The target is a MaoC-like domain-containing protein from a Chloroflexota bacterium.

Target sequence: MTSEMQRRQAGVWGCPPVFYLPGGWMGSTESRQAAGLRAPALSGGKHMALQPTFEAVKEGDQLPTVTLNCDSQRLVLWAAGSGDYYQIHYDKDFAQATGLPDRITHGALKHAVLGRMLHEWVGEKGRVQRVACQYRGMDMIDKDLIAKGIITAKRTENGQNLVDLEIWTEDPSGQKTTPGTATVALP

Starting binder: MRRRPARVLRLRLSADDGSPDALVRRILRVLVEAERNGDEAELIFLSGDSNEIYRAFRARAGDALDR

A model of the two together, with the target as the first chain:
């Protein structure tokens, strides 16, 4: 059913150019031509400097944010990719008939945006170990969805360097619509 | 007003449990259920290759997640 709609885009668009917060390596539009911000090359340690490390991070550090505008095309793309065709996500008349002001963003898309933030941050040598969240608020169509995170703890467990985080999405008013927690491993 | 306490729908994932696409379908089912019931969804990646599972999840999203 939905599989044929996905074939043309397999695996190409997973890593935007946003990396660890500070420094001149921040993904800008010029980096697309320079190609230096795609996947790290095999060249020496130059691309290792873009990898966050357990030693370098601290409690209170904020992750790079991820912002997506949840317009109708994005919600249709998500419906097709996920198979979640519940009509409140793409049919305004249906959504309004159920008592909503308009269409709303899929909960799984909000989880995926949090996942994107974490995976882009942890880099090639990091690993996302746990992601948990609650769907506390609705995120309306045509609004920005903003994923954020802050480091709450560092610990070593069974030889792994673990970082615990508070994570959430915000709507444009600053309301935390998808609060949660995560654990990652960093080198 | 009285409300049911939120539950935690926990999904433990290992790369050995199936293909990346099959694992992604399990993730999506849990997330949809958690949203519908007002529960917390918790994903735990037991294998060391959680990035492969997340890459498959993001690839299923296509342009929905990248733009």
């Amino acid at each position: 059913m939905t599989s044929e709609m996905q074939r043309r885009q397999a695996g190409v668009w997973g890593c935007p150019p946003v990396f660890y917060l500070p420094g001149g390596w921040m993904g800008s539009t010029e980096s697309r031509q320079a190609a230096g911000l795609r996947a790290p090359a095999l060249s020496g340690g130059k691309h290792m400097a873009l990898q966050p490390t357990f030693e370098a991070v601290k409690e209170g550090d904020q992750l790079p944010t991820v912002t997506l505008n949840c317009d109708s095309q994005r919600l249709v793309l998500w419906a097709a990719g996920s198979g979640d065709y519940y009509q409140i996500h793409y049919d305004k008349d249906f959504a309004q008939a159920t008592g909503l002001p308009d269409r709303i963003t899929h909960g799984a898309l909000k989880h995926a945006v949090l996942g994107r933030m974490l995976h882009e941050w942890v880099g090639e040598k990091g690993r996302v170990q746990r992601v948990a969240c609650q769907y506390r608020g609705m995120d309306m169509i045509d609004k920005d969805l903003i994923a954020k995170g802050i480091i709450t703890a560092k610990r070593t467990e069974n030889g792994q360097n673990l970082v615990d985080l508070e994570i959430w999405t915000e709507d444009p008013s600053g309301q935390k619509t998808t609060p949660g927690t995560a654990t990652v491993a960093l080198p | 007003m009285r409300r049911r306490p939120a539950r935690v729908l926990r999904l433990r994932l290992s790369a050995d449990d199936g293909s990346p696409d099959a694992l992604v379908r399990r993730i999506l089912r849990v997330l949809v259920e958690a949203e519908r019931n007002g529960d917390e969804a918790e994903l735990i990646f037991l294998s060391g290759d959680s990035n492969e599972i997340y890459r498959a999840f993001r690839a299923r999203a296509g342009d929905a997640l990248d733009r």

All structures and binding effects here are computed predictions, not measurements.

The first variant makes p.Arg58Glu in the binder's second helix, where arginine forms a salt bridge with target Glu120 but lies near the like-charged Arg116. Given this substitution, the binder is predicted to bind about the same, so the starting sequence remains the working design. Glu58 hydrogen-bonds to the backbone of target Arg116 and rests against His119. Relief from repulsion may be offset by hydrogen bonds lost at binder Ser50 and Asn51.

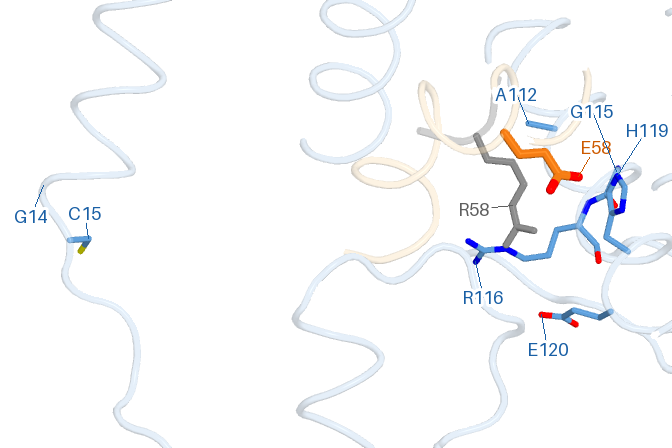
The p.Arg58Glu site (old side chain gray, new orange) with target Arg116, His119 and Glu120 (blue). The close-ups each come from a single predicted structure, whose polar contacts are dashed; only those that persist from model to model count as bonds in the text.

In the binder's second strand, p.Glu40Ser replaces a side chain lying against target Ala132 and Gln134. Computationally, this variant binds comparably to the working design and is set aside. Ser40 only grazes the target, but binder Arg36 gains a salt bridge with target Asp84, which may compensate.

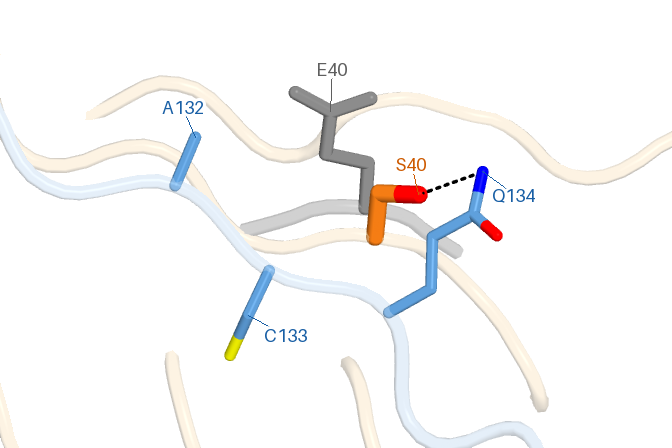
The p.Glu40Ser site with target Ala132, Cys133 and Gln134.

Next, p.Gly48Pro alters a loop residue skimming target Arg127, and p.Tyr54Asn a second-helix residue contacting target Gly115 and His119. Carrying both, the binder is predicted to attach less firmly, and neither is kept. Pro48 meets Arg127, while Asn54 retains only His119. Losing the aromatic ring could be responsible, as could stiffening the loop.

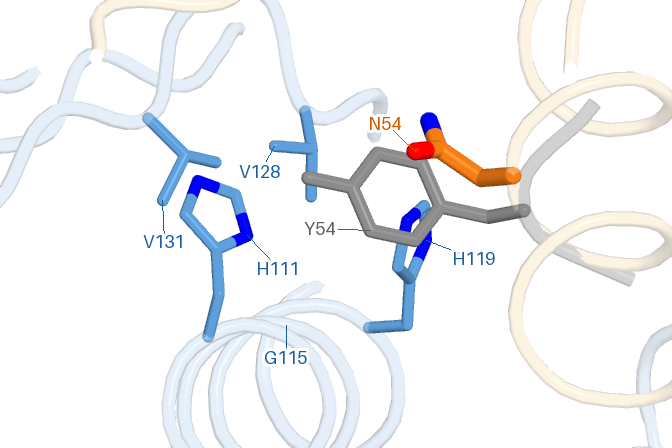
The p.Tyr54Asn site with target His111, Gly115 and His119.

Another variant combines p.Leu43Ile, p.Arg58Tyr, p.Arg60Lys and p.Asp63Glu. Binder Leu43 touches target His111 and pairs with the Val131 backbone, Arg58 bridges to target Glu120, Arg60 bonds to the target's Gly81 backbone, and Asp63 brushes target Leu77. With these changes, predicted affinity stays roughly put, and the working design stands. Ile43 keeps only the backbone pairing, and Tyr58 and Lys60 largely disengage. New contacts, including Glu63 with target Leu77, may balance those losses.

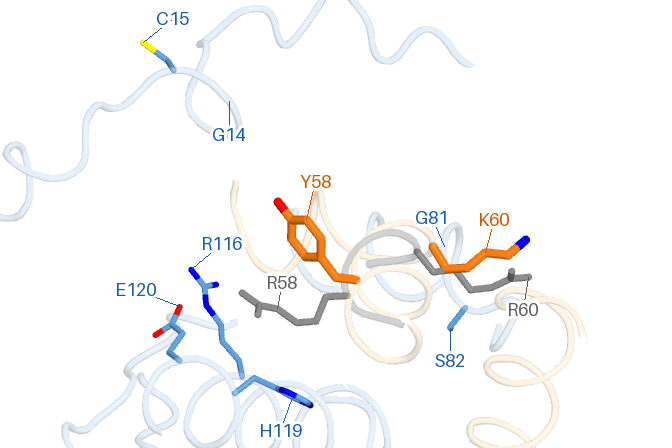
The p.Arg58Tyr and p.Arg60Lys sites with target Gly81, Arg116 and Glu120.

Now p.Arg58Glu returns alongside p.Glu35Asp, at a first-helix position that bonds to the target's Gly107 backbone and touches Tyr135. Predicted binding improves, and both enter the working design. Asp35 keeps those contacts with a shorter side chain, while Glu58 forms a salt bridge with target Arg116 and a hydrogen bond with His119. Since p.Arg58Glu alone is neutral, the aspartate probably matters, either itself or by reseating the binder to suit Glu58.

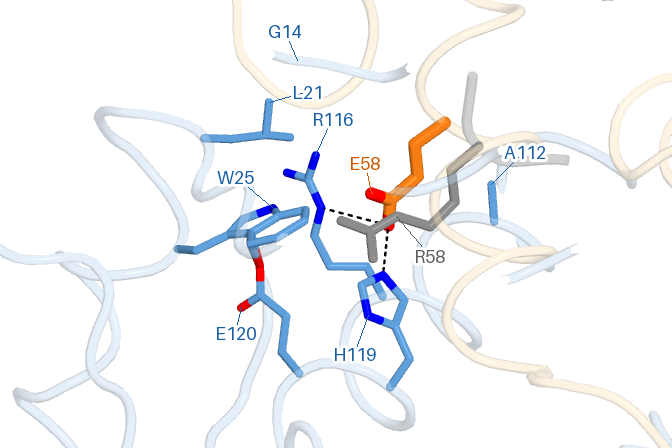
The p.Arg58Glu site with target Ala112, Arg116 and His119.

The next set is p.Asp35Ser, p.Arg36Tyr, p.Ile53Tyr and p.Asp66Asn. Besides Asp35's backbone bond, it involves the salt bridges from binder Arg36 and Asp66 to target Asp84 and Arg116; Ile53 has no stable partner. Given these substitutions, the binder is predicted to bind worse, so they are dropped. Ser35 loses the hydrogen bond and both bridges disappear, which probably outweighs Tyr36's new bonds to target Asp84 and His89.

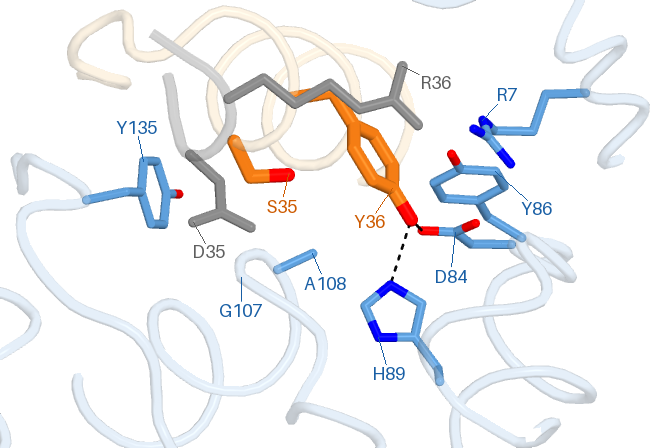
The p.Arg36Tyr and p.Asp35Ser sites with target Asp84, His89 and Gly107.

A further variant carries p.Asp35Tyr, p.Asn51Leu, p.Ala56Ile and p.Arg60Asn. Binder Ala56 makes no lasting contact, but the others hydrogen-bond to the target backbone: Asp35 at Gly107, Asn51 at Gly123 and Gly126, and Arg60 at Gly81. Computationally, it binds far less favorably than the working design and is discarded. Tyr35 reaches target His89, but all those bonds vanish, suggesting that bulk replaces them poorly.

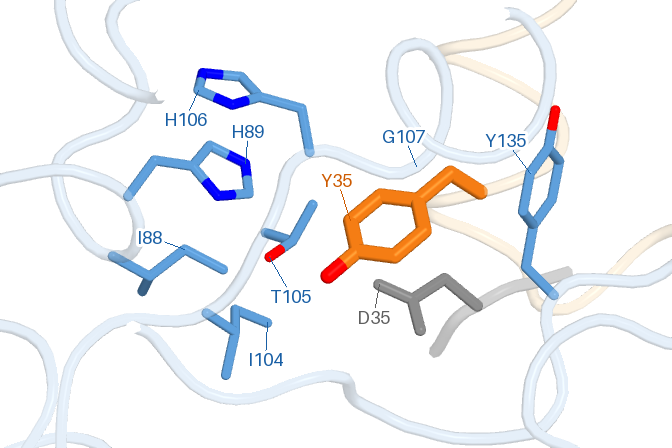
The p.Asp35Tyr site with target His89, Gly107 and Tyr135.

The pair p.Pro20Gln and p.Arg55Leu changes a first-helix proline with no stable contact and a second-helix arginine that grazes target His119. Carrying these, the binder is expected to attach far less firmly, and both are dropped. No reliable bound arrangement emerges, so contacts cannot explain the result.

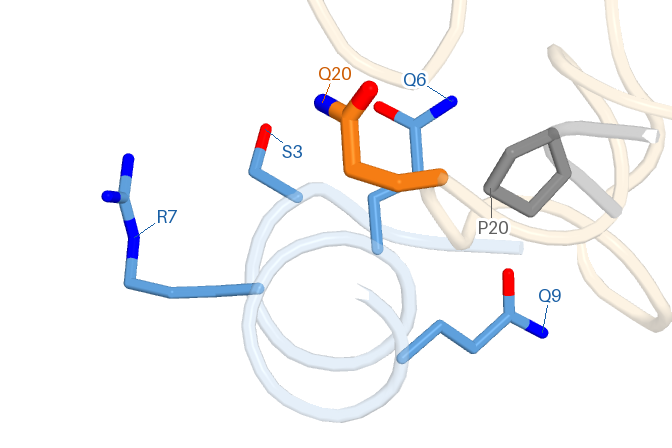
The p.Pro20Gln site, overlaid on the earlier design's pose, with target Gln6, Arg7 and Gln9.

Next come p.Val32Ile, p.Leu43Ala, p.Glu52Val and p.Tyr54Met. Binder Val32 touches target Asp84, Leu43 touches target His111, and Glu52 is unengaged; Tyr54 bonds to His111 and nestles among target Gly115, His119, Val128 and Val131. With this set, predicted affinity falls sharply, and the working design stands. Ile32 still meets Asp84, but Ala43 loses His111 and Met54 keeps only Gly115. An underfilled interface between the target's helix and strand is the likely cause.

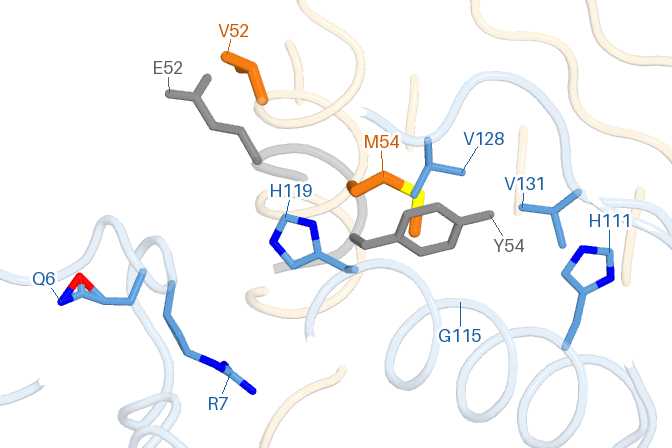
The p.Tyr54Met and p.Glu52Val sites with target His111, Gly115 and Val128.

The combination p.Leu43Gln, p.Tyr54Phe, p.Ala56Glu and p.Glu58Asn revisits those two neighbors of target His111, plus the unengaged Ala56 and the glutamate holding target Arg116 and His119. Modelled binding suffers greatly, and nothing carries forward. Gln43 hydrogen-bonds to His111, Phe54 loses His111 and Val131, and Asn58 nearly lets go. Burying a polar group at 43 and removing the tyrosine hydroxyl are plausible costs, though neither is isolated.

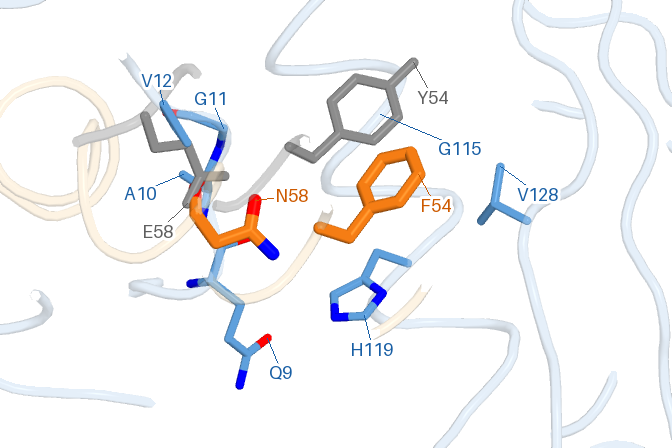
The p.Tyr54Phe and p.Glu58Asn sites with target Gly115, His119 and Val128.

In the first helix, p.Leu31Met replaces a leucine resting on target Ala108 and His111. Given methionine, the binder is predicted to bind better, and this becomes the working design. Met31 keeps both contacts and, with binder Leu28, reaches target Trp78, while binder Asp39 pairs with the target's Tyr135 backbone. The flexible, unbranched chain may let the whole binder settle better, even though Tyr54 loses its bond to target His111.

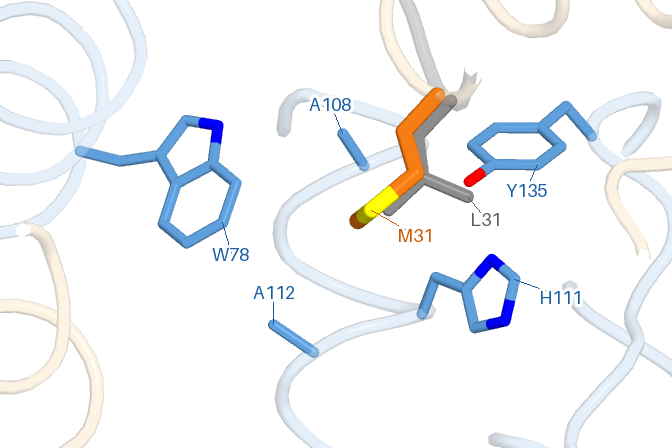
The p.Leu31Met site with target Trp78, Ala108 and His111.

In the second helix, p.Arg60Glu and p.Gly62Glu replace residues hydrogen-bonded to target Gly81 and Arg116, respectively. Computationally, this variant binds far less favorably than the working design and is dropped. Both glutamates make only glancing contact. Glutamate cannot donate a bond to a backbone carbonyl as arginine can, and it may not fit where glycine sits.

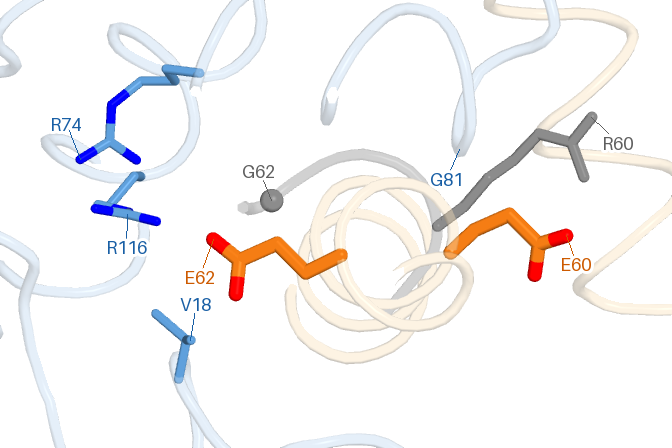
The p.Gly62Glu and p.Arg60Glu sites, with the old binder overlaid on the new pose, beside target Arg74, Gly81 and Arg116.

The single substitution p.Glu58Asp shortens a side chain that forms a salt bridge with target Arg116. Carrying it, the binder is predicted to attach about as firmly, so Glu58 stays. Asp58 scarcely reaches Arg116, suggesting that the bridge is dispensable or that new packing by binder Asn51 and Tyr54 compensates.

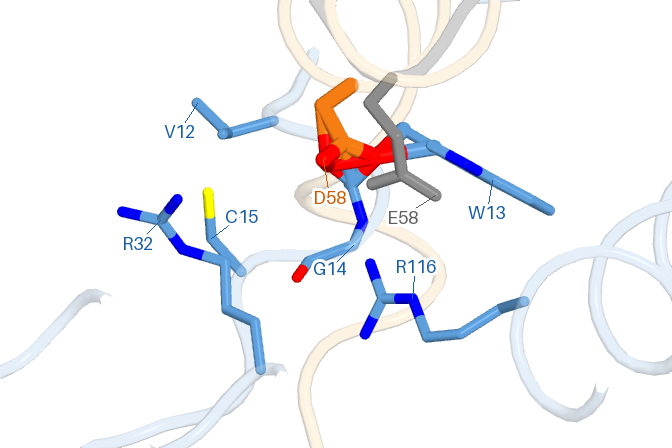
The p.Glu58Asp site with target Trp13, Arg32 and Arg116.

Another variant joins p.Leu28Met, p.Val32Ala, p.Arg36Tyr and p.Glu42Tyr. Binder Leu28 touches target Trp78 and Ser82, Val32 touches target Asp84, Arg36 currently lacks a stable partner, and Glu42 bridges to target Arg130. With these changes, affinity is expected to drop steeply, and none is kept. Met28 holds its contacts and Tyr36 bonds to target Asp84 and His89, but Ala32 withdraws and Tyr42 cannot pair charges with Arg130. Either loss may contribute.

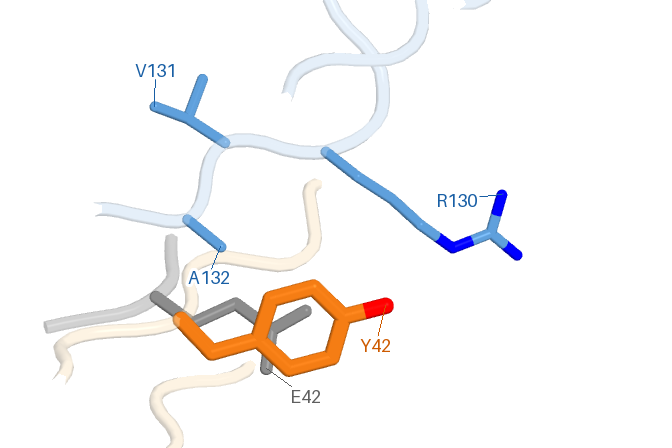
The p.Glu42Tyr site with target Arg130, Val131 and Ala132.

The set p.Ala6Pro, p.Ala15Leu, p.Val32Ile and p.Ala61Val changes two unengaged loop alanines, the valine on target Asp84, and a second-helix alanine on target Trp78 and Gly81. Predicted binding improves, and all four join the working design. Pro6 now meets target Arg136, Leu15 remains free, and Ile32 and Val61 keep their predecessors' partners. Slightly fuller nonpolar packing or a stiffer loop may help, but no single substitution can be credited.

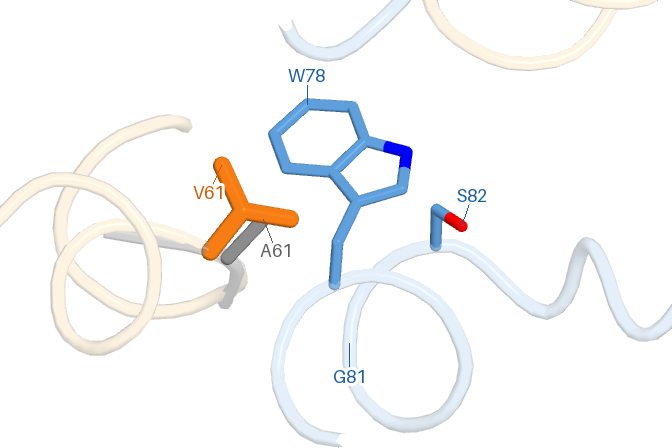
The p.Ala61Val site with target Trp78, Gly81 and Ser82.

At the start of the second helix, p.Ser50Asp replaces a serine bonded to the target's Val128 backbone. Given aspartate, the binder is expected to bind about the same, so serine stays. Asp50 preserves the bond and leans on target Arg127 and Val128, a gain perhaps cancelled as binder Asn51 loses its bond to target Gly126.

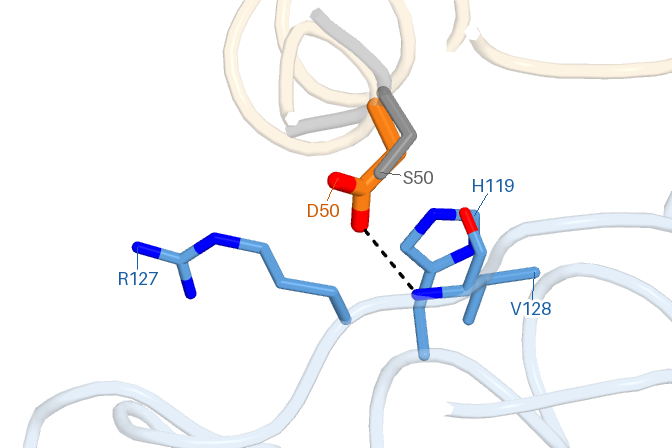
The p.Ser50Asp site with target His119, Arg127 and Val128.

The best design overall is predicted to bind far better than the start. It carries p.Ala6Pro, p.Ala15Leu, p.Leu31Met, p.Val32Ile, p.Glu35Asp, p.Arg58Glu and p.Ala61Val.

Final binder: MRRRPPRVLRLRLSLDDGSPDALVRRILRVMIEADRNGDEAELIFLSGDSNEIYRAFEARVGDALDR

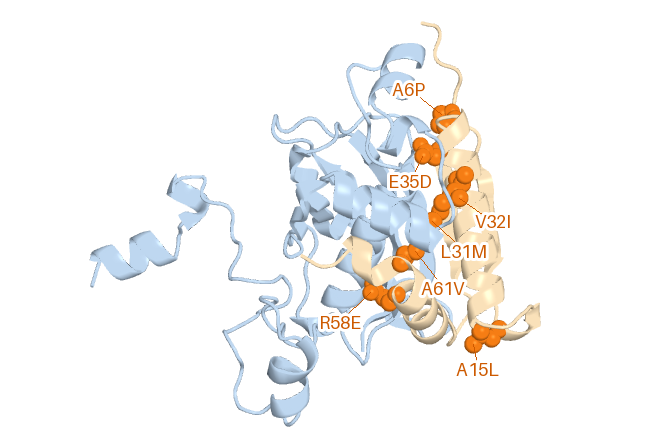
The final complex, with the target pale blue, the binder pale orange and side chains differing from the start as orange spheres.

The predictions favor a binder whose residues 39 to 45 pair backbone to backbone with target Gln129 to Tyr135, supported by two helices. Along that strand, they favor an acid at 42 for target Arg130 and leucine at 43 for target His111, with isoleucine tolerated in one combination. In the first helix, they favor methionine at 31 against target Ala108 and His111, the only gain from a lone substitution, plus a branched nonpolar residue at 32 and aspartate at 35 for the target's Gly107 backbone. In the second helix, they favor hydrogen-bonding side chains at 50 and 51, tyrosine at 54 beside target His119, either acid at 58 near target Arg116, and a compact nonpolar residue at 61 on target Trp78.

They disfavor a small or polar residue at binder position 43, replacing Tyr54, giving up the hydrogen bond at 35 or the charge at 42, tyrosine at 36, and glutamates at 60 and 62. Changing the peripheral Pro20 and Arg55 together is also costly. Each of these warnings comes from combined substitutions, so the blame at any one position remains uncertain.